# Fitting a nanobody to a BTB domain

A site that combines greasy helices with an exposed strand poses two chemical problems at once: its side chains offer nonpolar surface to cover, while its backbone needs hydrogen-bond partners. This design run faced such a site on a BTB domain-containing protein from Panagrolaimus, starting from a 112-residue nanobody. Every structure and binding verdict here came from computation, not experiment.

Target sequence: MSFLSATEKLFESKEDSDVTFIIDRKELHAHQLILINRSSVFKAMIKGPMAPANQIHEISDPKVTFNDFNNFLKFLYTDKCDIRNYEHAEVLLHLN

Starting nanobody: EVQLVESGGGLVQAGGSLRLSCVASGISLEYRLLAWYRQPPGNERDWVATILSIITNYADSVKGRFTVSRDNAKNTLYLQMNSLEPEDTATYYCWDEENKIWGQGTLVTVSS

The two are predicted to dock like this:
């Protein structure tokens, strides 16, 4: 299995997730190792001195939907999504 | 010169609400790690809430009652405080992690 196929499988399965995002009152599970190595914003929030011990983070922008955020996370795992086409993609692109 | 100026503090009865503002000059608040802290009388500053981009985190003691937000057009950070308790009495400060600067603080007093 290629590295990219493995990371896509991991994204879809959520197996061994160790970070949770609350968005639209729903949970979205992910893996710290991927996020902190793909985004300096996530590195600051997950590994920084103000990181919550339970690694539950809230997504506060009402214009960012669950699907938008999910697709952004998939991009971080796989490079396969073009998030520039989403209406509010500018906010998500600055996370990268 | 970079400045942060808090406002909106005051005296409020338990169960009430206040919204604090932190207006920035000399920097854009967009995409910065920003935080609210509070210093109860005679105590150290305690972390309250953090915002970076669209991600927010809260201290357990305020979770569900306080909401941090940012208005980029007004270059202003907000703290909406609901269901206030006497234990929330403190001077509230905003903090910019990049420049390591505090505002002057705004006093919140919650009466029982």
């Amino acid at each position: 299995m290629s590295f990219l196929s493995a990371t896509e499988k991991l994204f879809e399965s959520k197996e061994d997730s160790d970070v949770t995002f609350i968005i639209d009152r729903k949970e979205l599970h992910a893996h710290q190792l991927i996020l902190i190595n793909r985004s300096s914003v996530f590195k600051a929030m997950i590994k920084g001195p103000m990181a919550p011990a339970n690694q539950i983070h809230e997504i506060s922008d009402p214009k960012v939907t669950f699907n938008d955020f999910n697709n952004f996370l998939k991009f971080l795992y796989t490079d396969k999504c073009d998030i520039r086409n989403y209406e509010h993609a500018e906010v998500l692109l600055h996370l990268n | 010169e970079v400045q942060l100026v808090e406002s909106g503090g005051g005296l409020v009865q338990a169960g009430g609400s206040l919204r604090l503002s932190c207006v920035a000059s000399g920097i854009s608040l967009e995409y910065r790690l920003l935080a609210w802290y509070r210093q109860p009388p005679g105590n150290e500053r305690d972390w309250v809430a953090t915002i970076l981009s669209i991600i927010t985190n809260y201290a357990d003691s305020v979770k569900g009652r306080f909401t941090v937000s940012r208005d980029n057009a007004k270059n202003t950070l907000y703290l909406q405080m609901n269901s206030l308790e006497p234990e929330d009495t403190a001077t509230y400060y905003c903090w910019d992690e990049e420049n390591k600067i505090w505002g002057q603080g705004t006093l919140v007093t919650v009466s029982s």

Numbering is sequential along each chain, not by an antibody scheme. In each round, a script made substitutions in the best design so far, called the template.

## The CDR2 tip and its neighbours

Round 1 combined I51Q and I55R in the binder's CDR2 loop. I51 grazed target S60, while I55 lay against target F42, M45 and H57. Given this pair, the nanobody was predicted to bind worse. No reliable pose emerged. Burying arginine among nonpolar residues was probably costly, though either substitution could have been responsible.

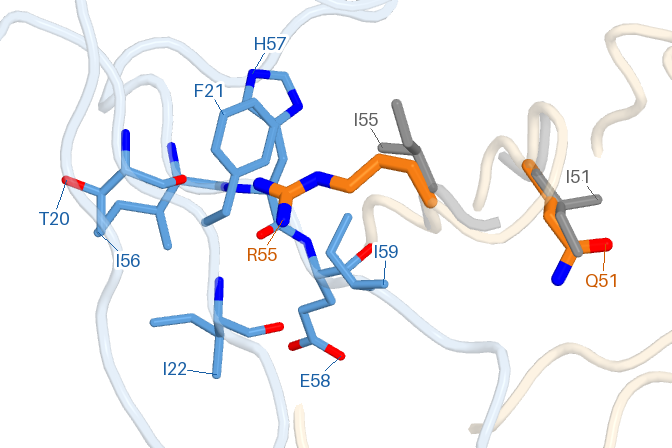
I51Q and I55R laid onto the earlier pose, with old side chains gray, new ones orange and target residues, including F21, H57 and I59, blue. In every panel, a dashed line is a polar contact in that particular model; the text goes by what most predictions agree on, which may be fewer bonds.

Round 2 paired Y31E with I54M. In CDR1, Y31 hydrogen-bonded to target H94. I54 sat among target I59, D61, V64, F69, V91 and L95, its backbone bonded to target S60. The variant was a weaker predicted binder than the template. Without a trustworthy pose, the cause stayed unclear.

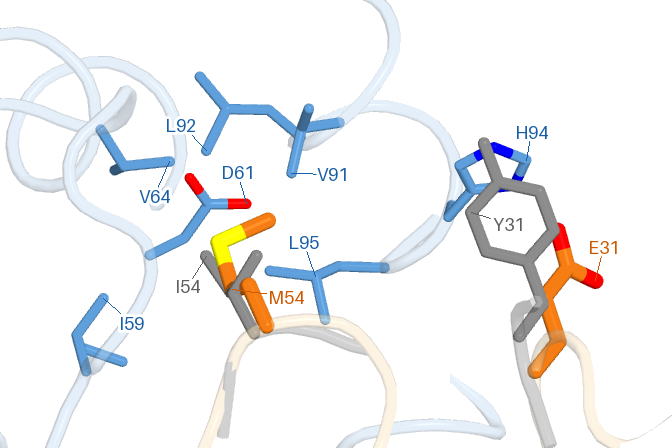
Y31E and I54M near target I59, V64, H94 and L95.

Round 3 changed that same pocket residue alone. When I54D entered the template, predicted binding declined. The pose was uncertain, but aspartate would presumably pay heavily to shed water in a greasy pocket beside the target's acidic D61.

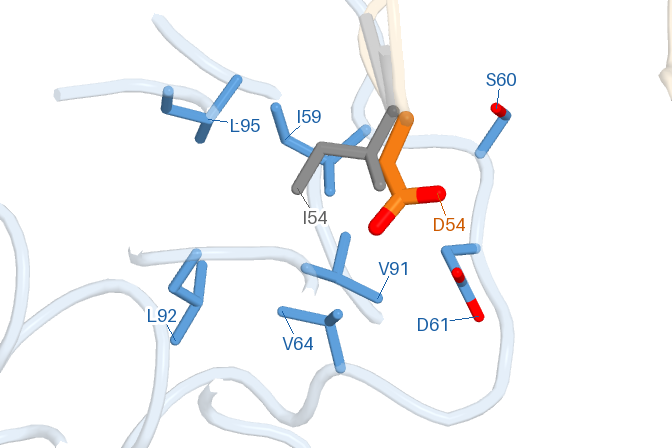
I54D laid onto the earlier pose, near target I59, D61 and V64.

Round 4 tried I55L, at the isoleucine touching target F42, M45 and H57. The substitution had essentially no effect on modelled binding, and the template stayed. Leucine kept target F42 and M45, trading H57 for F21 and I59. A similarly sized hydrocarbon apparently served about as well.

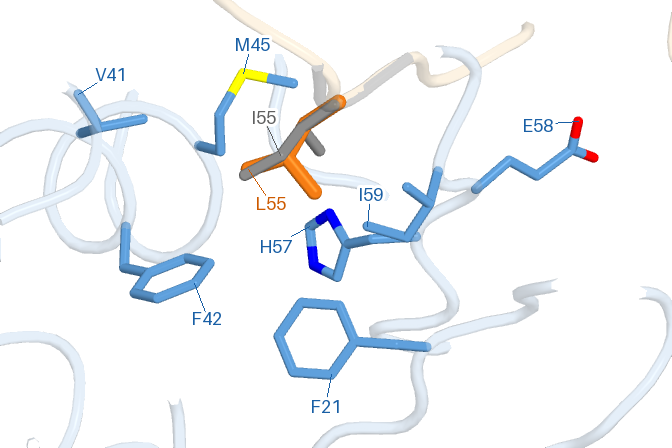
I55L among target F21, F42, M45 and I59.

Round 5 put I55T into the same cluster. The variant showed reduced predicted binding and no dependable pose. Smaller and more polar, threonine probably covered the target's F42 and M45 poorly.

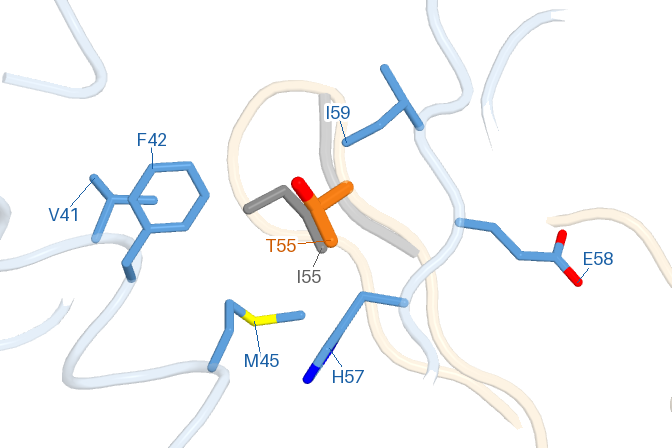
I55T laid onto the earlier pose, beside target F42, M45 and H57.

## The helical face

Round 6 brought L33M and S53V. Binder L33 touched target M50, and S53 only brushed target V41 and L95. Once both were in the sequence, predicted affinity was higher, and this became the template. M33 reached target A44 and M45 as well as M50, while V53 met target V41, V91 and L92. Broader nonpolar coverage likely helped, though neither substitution could be credited alone.

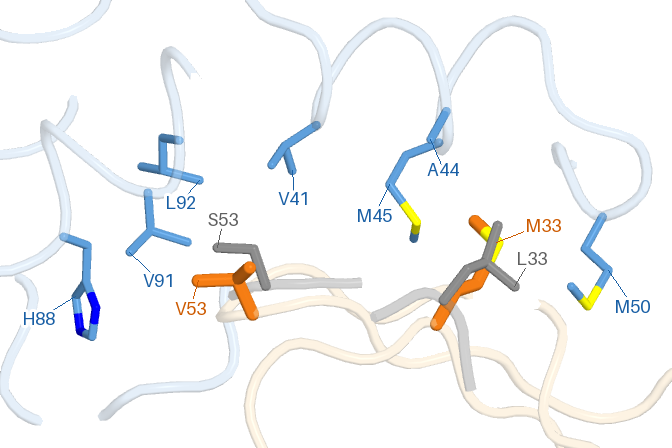
L33M and S53V with target V41, A44, M45, M50, V91 and L92.

## The strand edge and adjoining pockets

Round 7 tested T56A. Binder T56 paired backbone to backbone with target E58, also hydrogen-bonded to that backbone through its side chain, and touched target S60. Given alanine, the nanobody was expected to bind better, and T56A was carried forward. Only the backbone pairing remained, so the contacts did not explain the gain. Perhaps a small side chain let the strands settle together more easily.

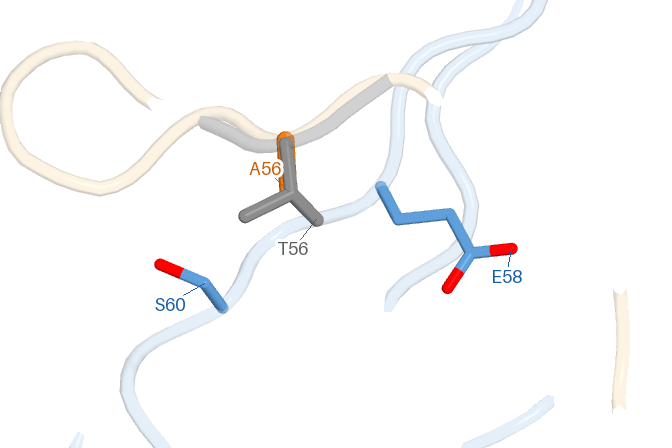
T56A beside target E58 and S60.

Round 8 made I55V, shortening the residue that rested on target F42, M45 and H57. This variant was a far weaker predicted binder than the template, with no credible pose. Valine is still nonpolar, which suggested that reach mattered here too.

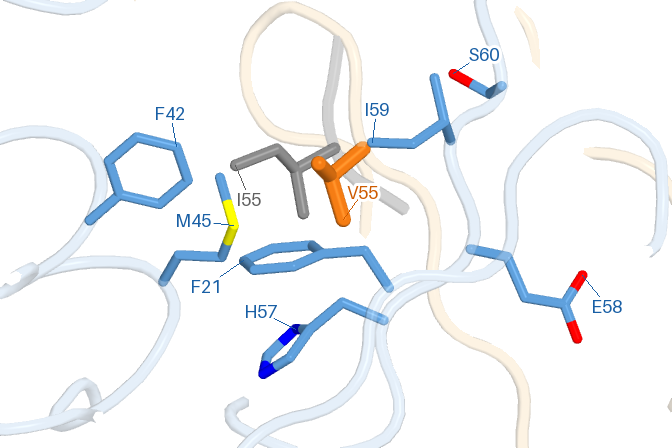
I55V near target F21, F42, M45 and H57.

Round 9 tried A56D, where alanine offered only its backbone bond to target E58. With aspartate in the template, computed binding declined. D56 kept that bond and gained one to target S60, but binder I54 lost its backbone bonds to the same serine. That exchange, or repulsion from the target's E58, may have been the cost.

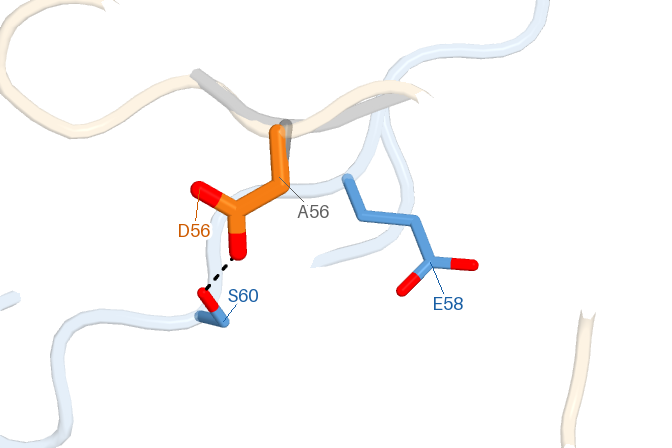
A56D alongside target E58 and S60.

Round 10 made I54L. In this template, I54 contacted target I59, D61, V64, F69, H88 and L92. The substitution impaired predicted binding. Leucine preserved the backbone bonds to target S60 but packed against only I59 and H88, suggesting that the pocket distinguished shapes even at equal size.

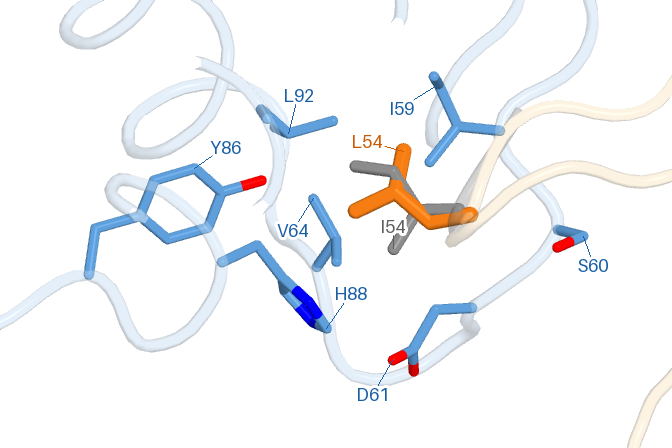
I54L among target I59, D61, V64, H88 and L92.

## Around the rim

Round 11 combined Y31W and V53P. Binder Y31 now lay on target V91 and L95, and V53 on target V41, V91 and L92. The variant showed sharply reduced predicted binding and could not be placed reliably. Proline may have distorted CDR2, or tryptophan crowded the helix.

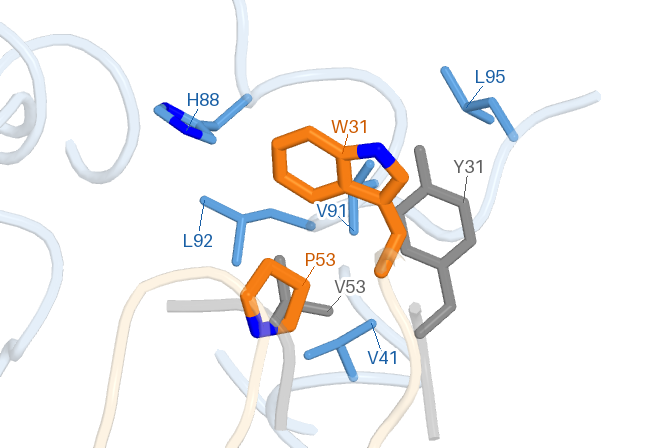
Y31W and V53P near target V41, V91, L92 and L95.

Round 12 paired Y58V with E97L. Binder Y58 leaned on target E58, and E97, in CDR3, on target M50. With both in the sequence, expected affinity was much lower. No convincing pose remained to show whether losing the ring or the charge mattered more.

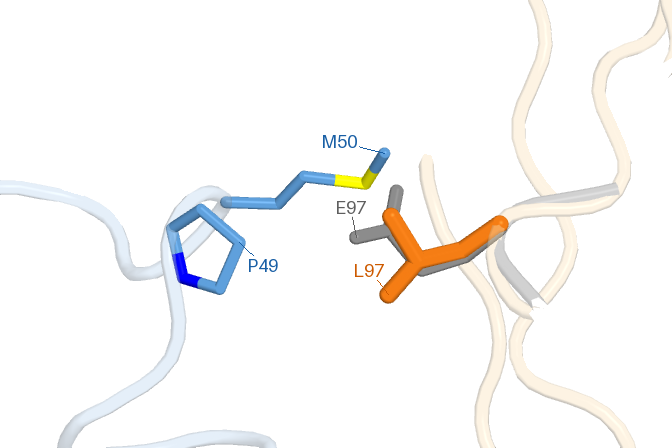
E97L laid onto the earlier pose, beside target P49 and M50.

Round 13 changed only that glutamate next to target M50, with E97Y. Given tyrosine, the nanobody was predicted to bind far worse. Its placement was unresolved, but this edge position may suit a charged, water-friendly side chain despite the neighbouring methionine.

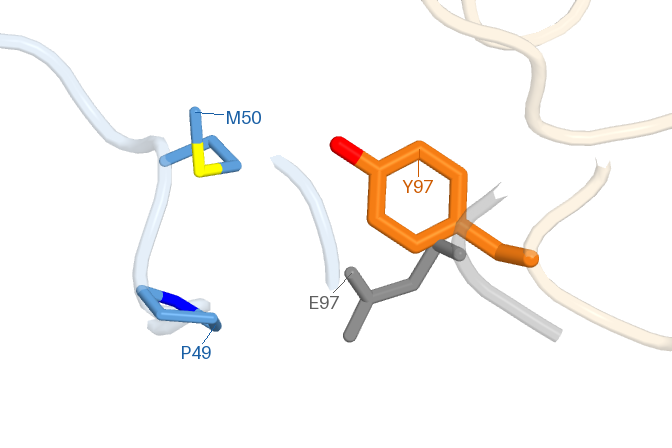
E97Y beside target P49 and M50.

## Along the length of CDR2

Round 14 tested I51R, at a residue that scarcely met target S60. The variant was a much weaker predicted binder, lacking a reliable pose. So slight a contact could not explain this; I51 may instead support the loop from within the nanobody.

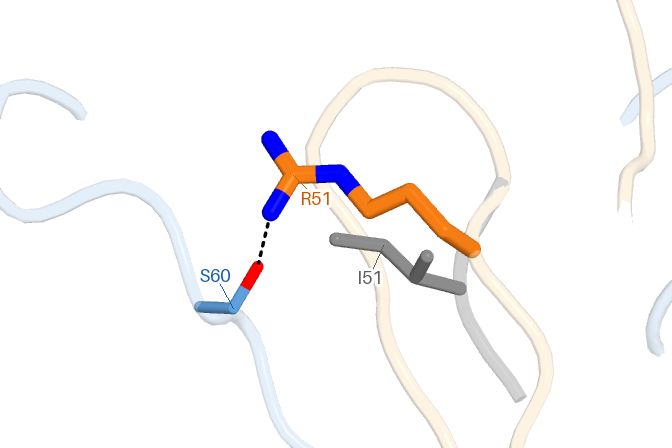
I51R near target S60.

Round 15 combined L52H and N57S. Binder L52 touched target V41, M45 and L95, while N57 touched target P52 and hydrogen-bonded to target H57. When the pair was introduced, predicted binding improved greatly, making this the template. H52 kept target V41 and M45, and S57 kept only target P52. Elsewhere, binder Y31 and V53 shifted onto target H94, and framework W47 gained target P52. The interface may have reseated more comfortably, but the individual contributions were not separable.

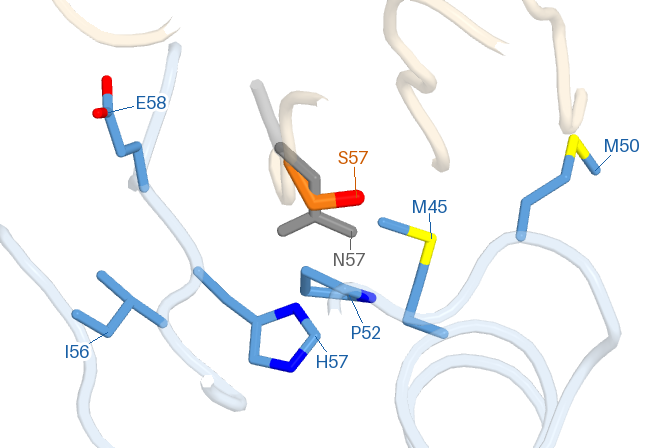
N57S with target M45, P52 and H57.

Round 16 restored two starting residues through M33L and A56T. M33 had contacted target A44 and M50, and A56 the backbone of target E58. Together, the substitutions impaired modelled binding. L33 lost target A44, while T56 added a hydrogen bond to the target's E58 backbone. Thinner packing or extra bulk at the strand could have been responsible.

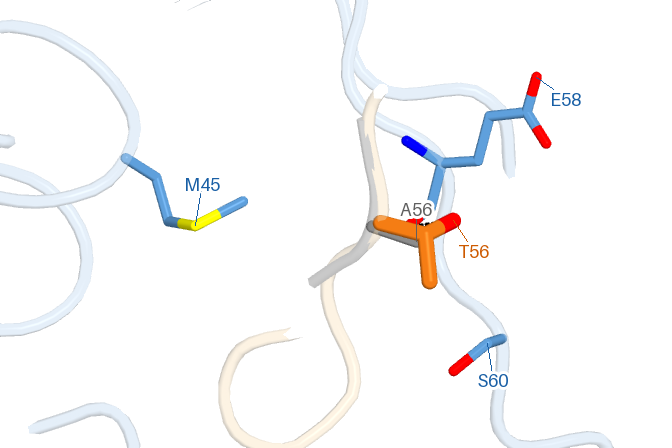
A56T near target M45, E58 and S60.

Round 17 isolated A56T, again at the alanine paired with target E58. This variant also showed reduced predicted binding. Threonine lost the pairing and merely skimmed target S60. That supported a preference for a small residue here, while leaving the value of binder M33 unsettled.

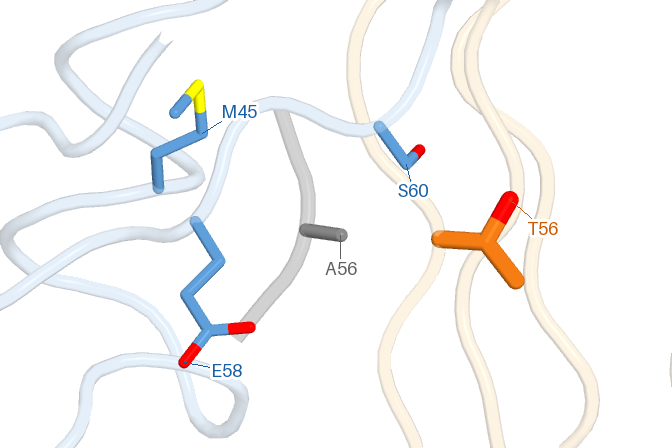
A56T alone, with target M45, E58 and S60.

Round 18 tried I55F, where isoleucine now contacted target F42, M45, H57, F69 and L95. Once phenylalanine was in place, predicted affinity was far lower. The ring gained target F21 and I59 and lost H57, while binder T50 lost target M45 and binder V53 lost target H94. Its bulk probably displaced neighbouring parts of the interface.

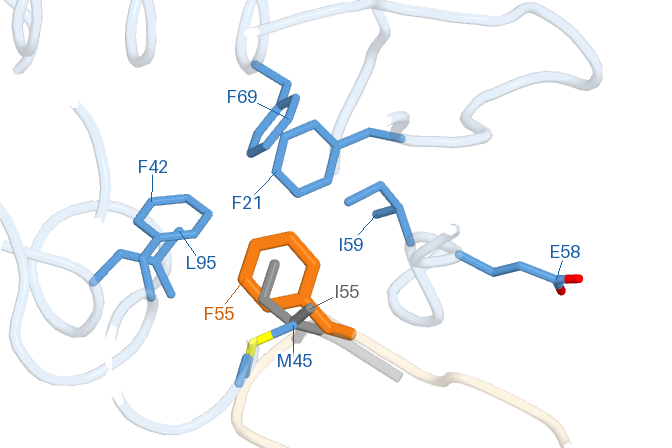
I55F among target F21, F42, M45, I59 and F69.

Round 19 combined I54T and S57G. I54 nestled against target I59, D61, V64 and L95, and S57 against target P52. Given both, the nanobody was expected to bind far worse, and no clear pose emerged. Polarity in the pocket or a looser backbone might have been the cause.

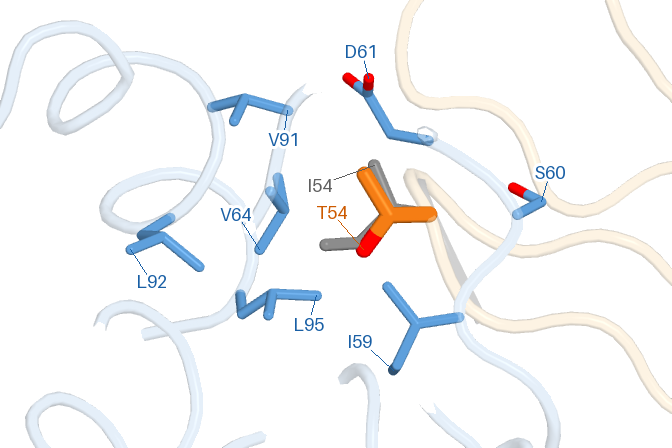
I54T laid onto the earlier pose, near target I59, D61, V64 and L95.

## The whole interface

The best design came from round 15 and carried L33M, L52H, S53V, T56A and N57S. It was predicted to bind far better than the starting nanobody, with moderate confidence in its modelled interface.

Final sequence: EVQLVESGGGLVQAGGSLRLSCVASGISLEYRMLAWYRQPPGNERDWVATIHVIIASYADSVKGRFTVSRDNAKNTLYLQMNSLEPEDTATYYCWDEENKIWGQGTLVTVSS

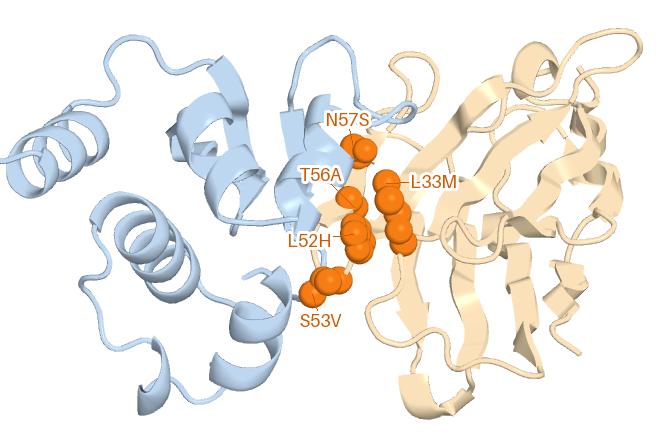
The final complex, with the target pale blue, the binder pale orange and side chains that differ from the start as orange spheres.

For this target, the predictions favored an interface centred on CDR2, with aliphatic side chains in the pockets and backbone bonds to target E58 and S60. Binder position 54 did best with isoleucine. Position 55 accepted isoleucine or leucine, but smaller, polar and aromatic replacements fared worse. At 56, alanine beat threonine and aspartate, even when they offered extra hydrogen bonds.

Around that core, the predictions favored binder M33 with V53, covering nonpolar helical surface, and H52 with S57, each supported only as a pair. They also favored keeping binder I51 and keeping E97 beside target M50. They argued against putting charge in the pockets, or assuming that a bigger side chain would fill them better.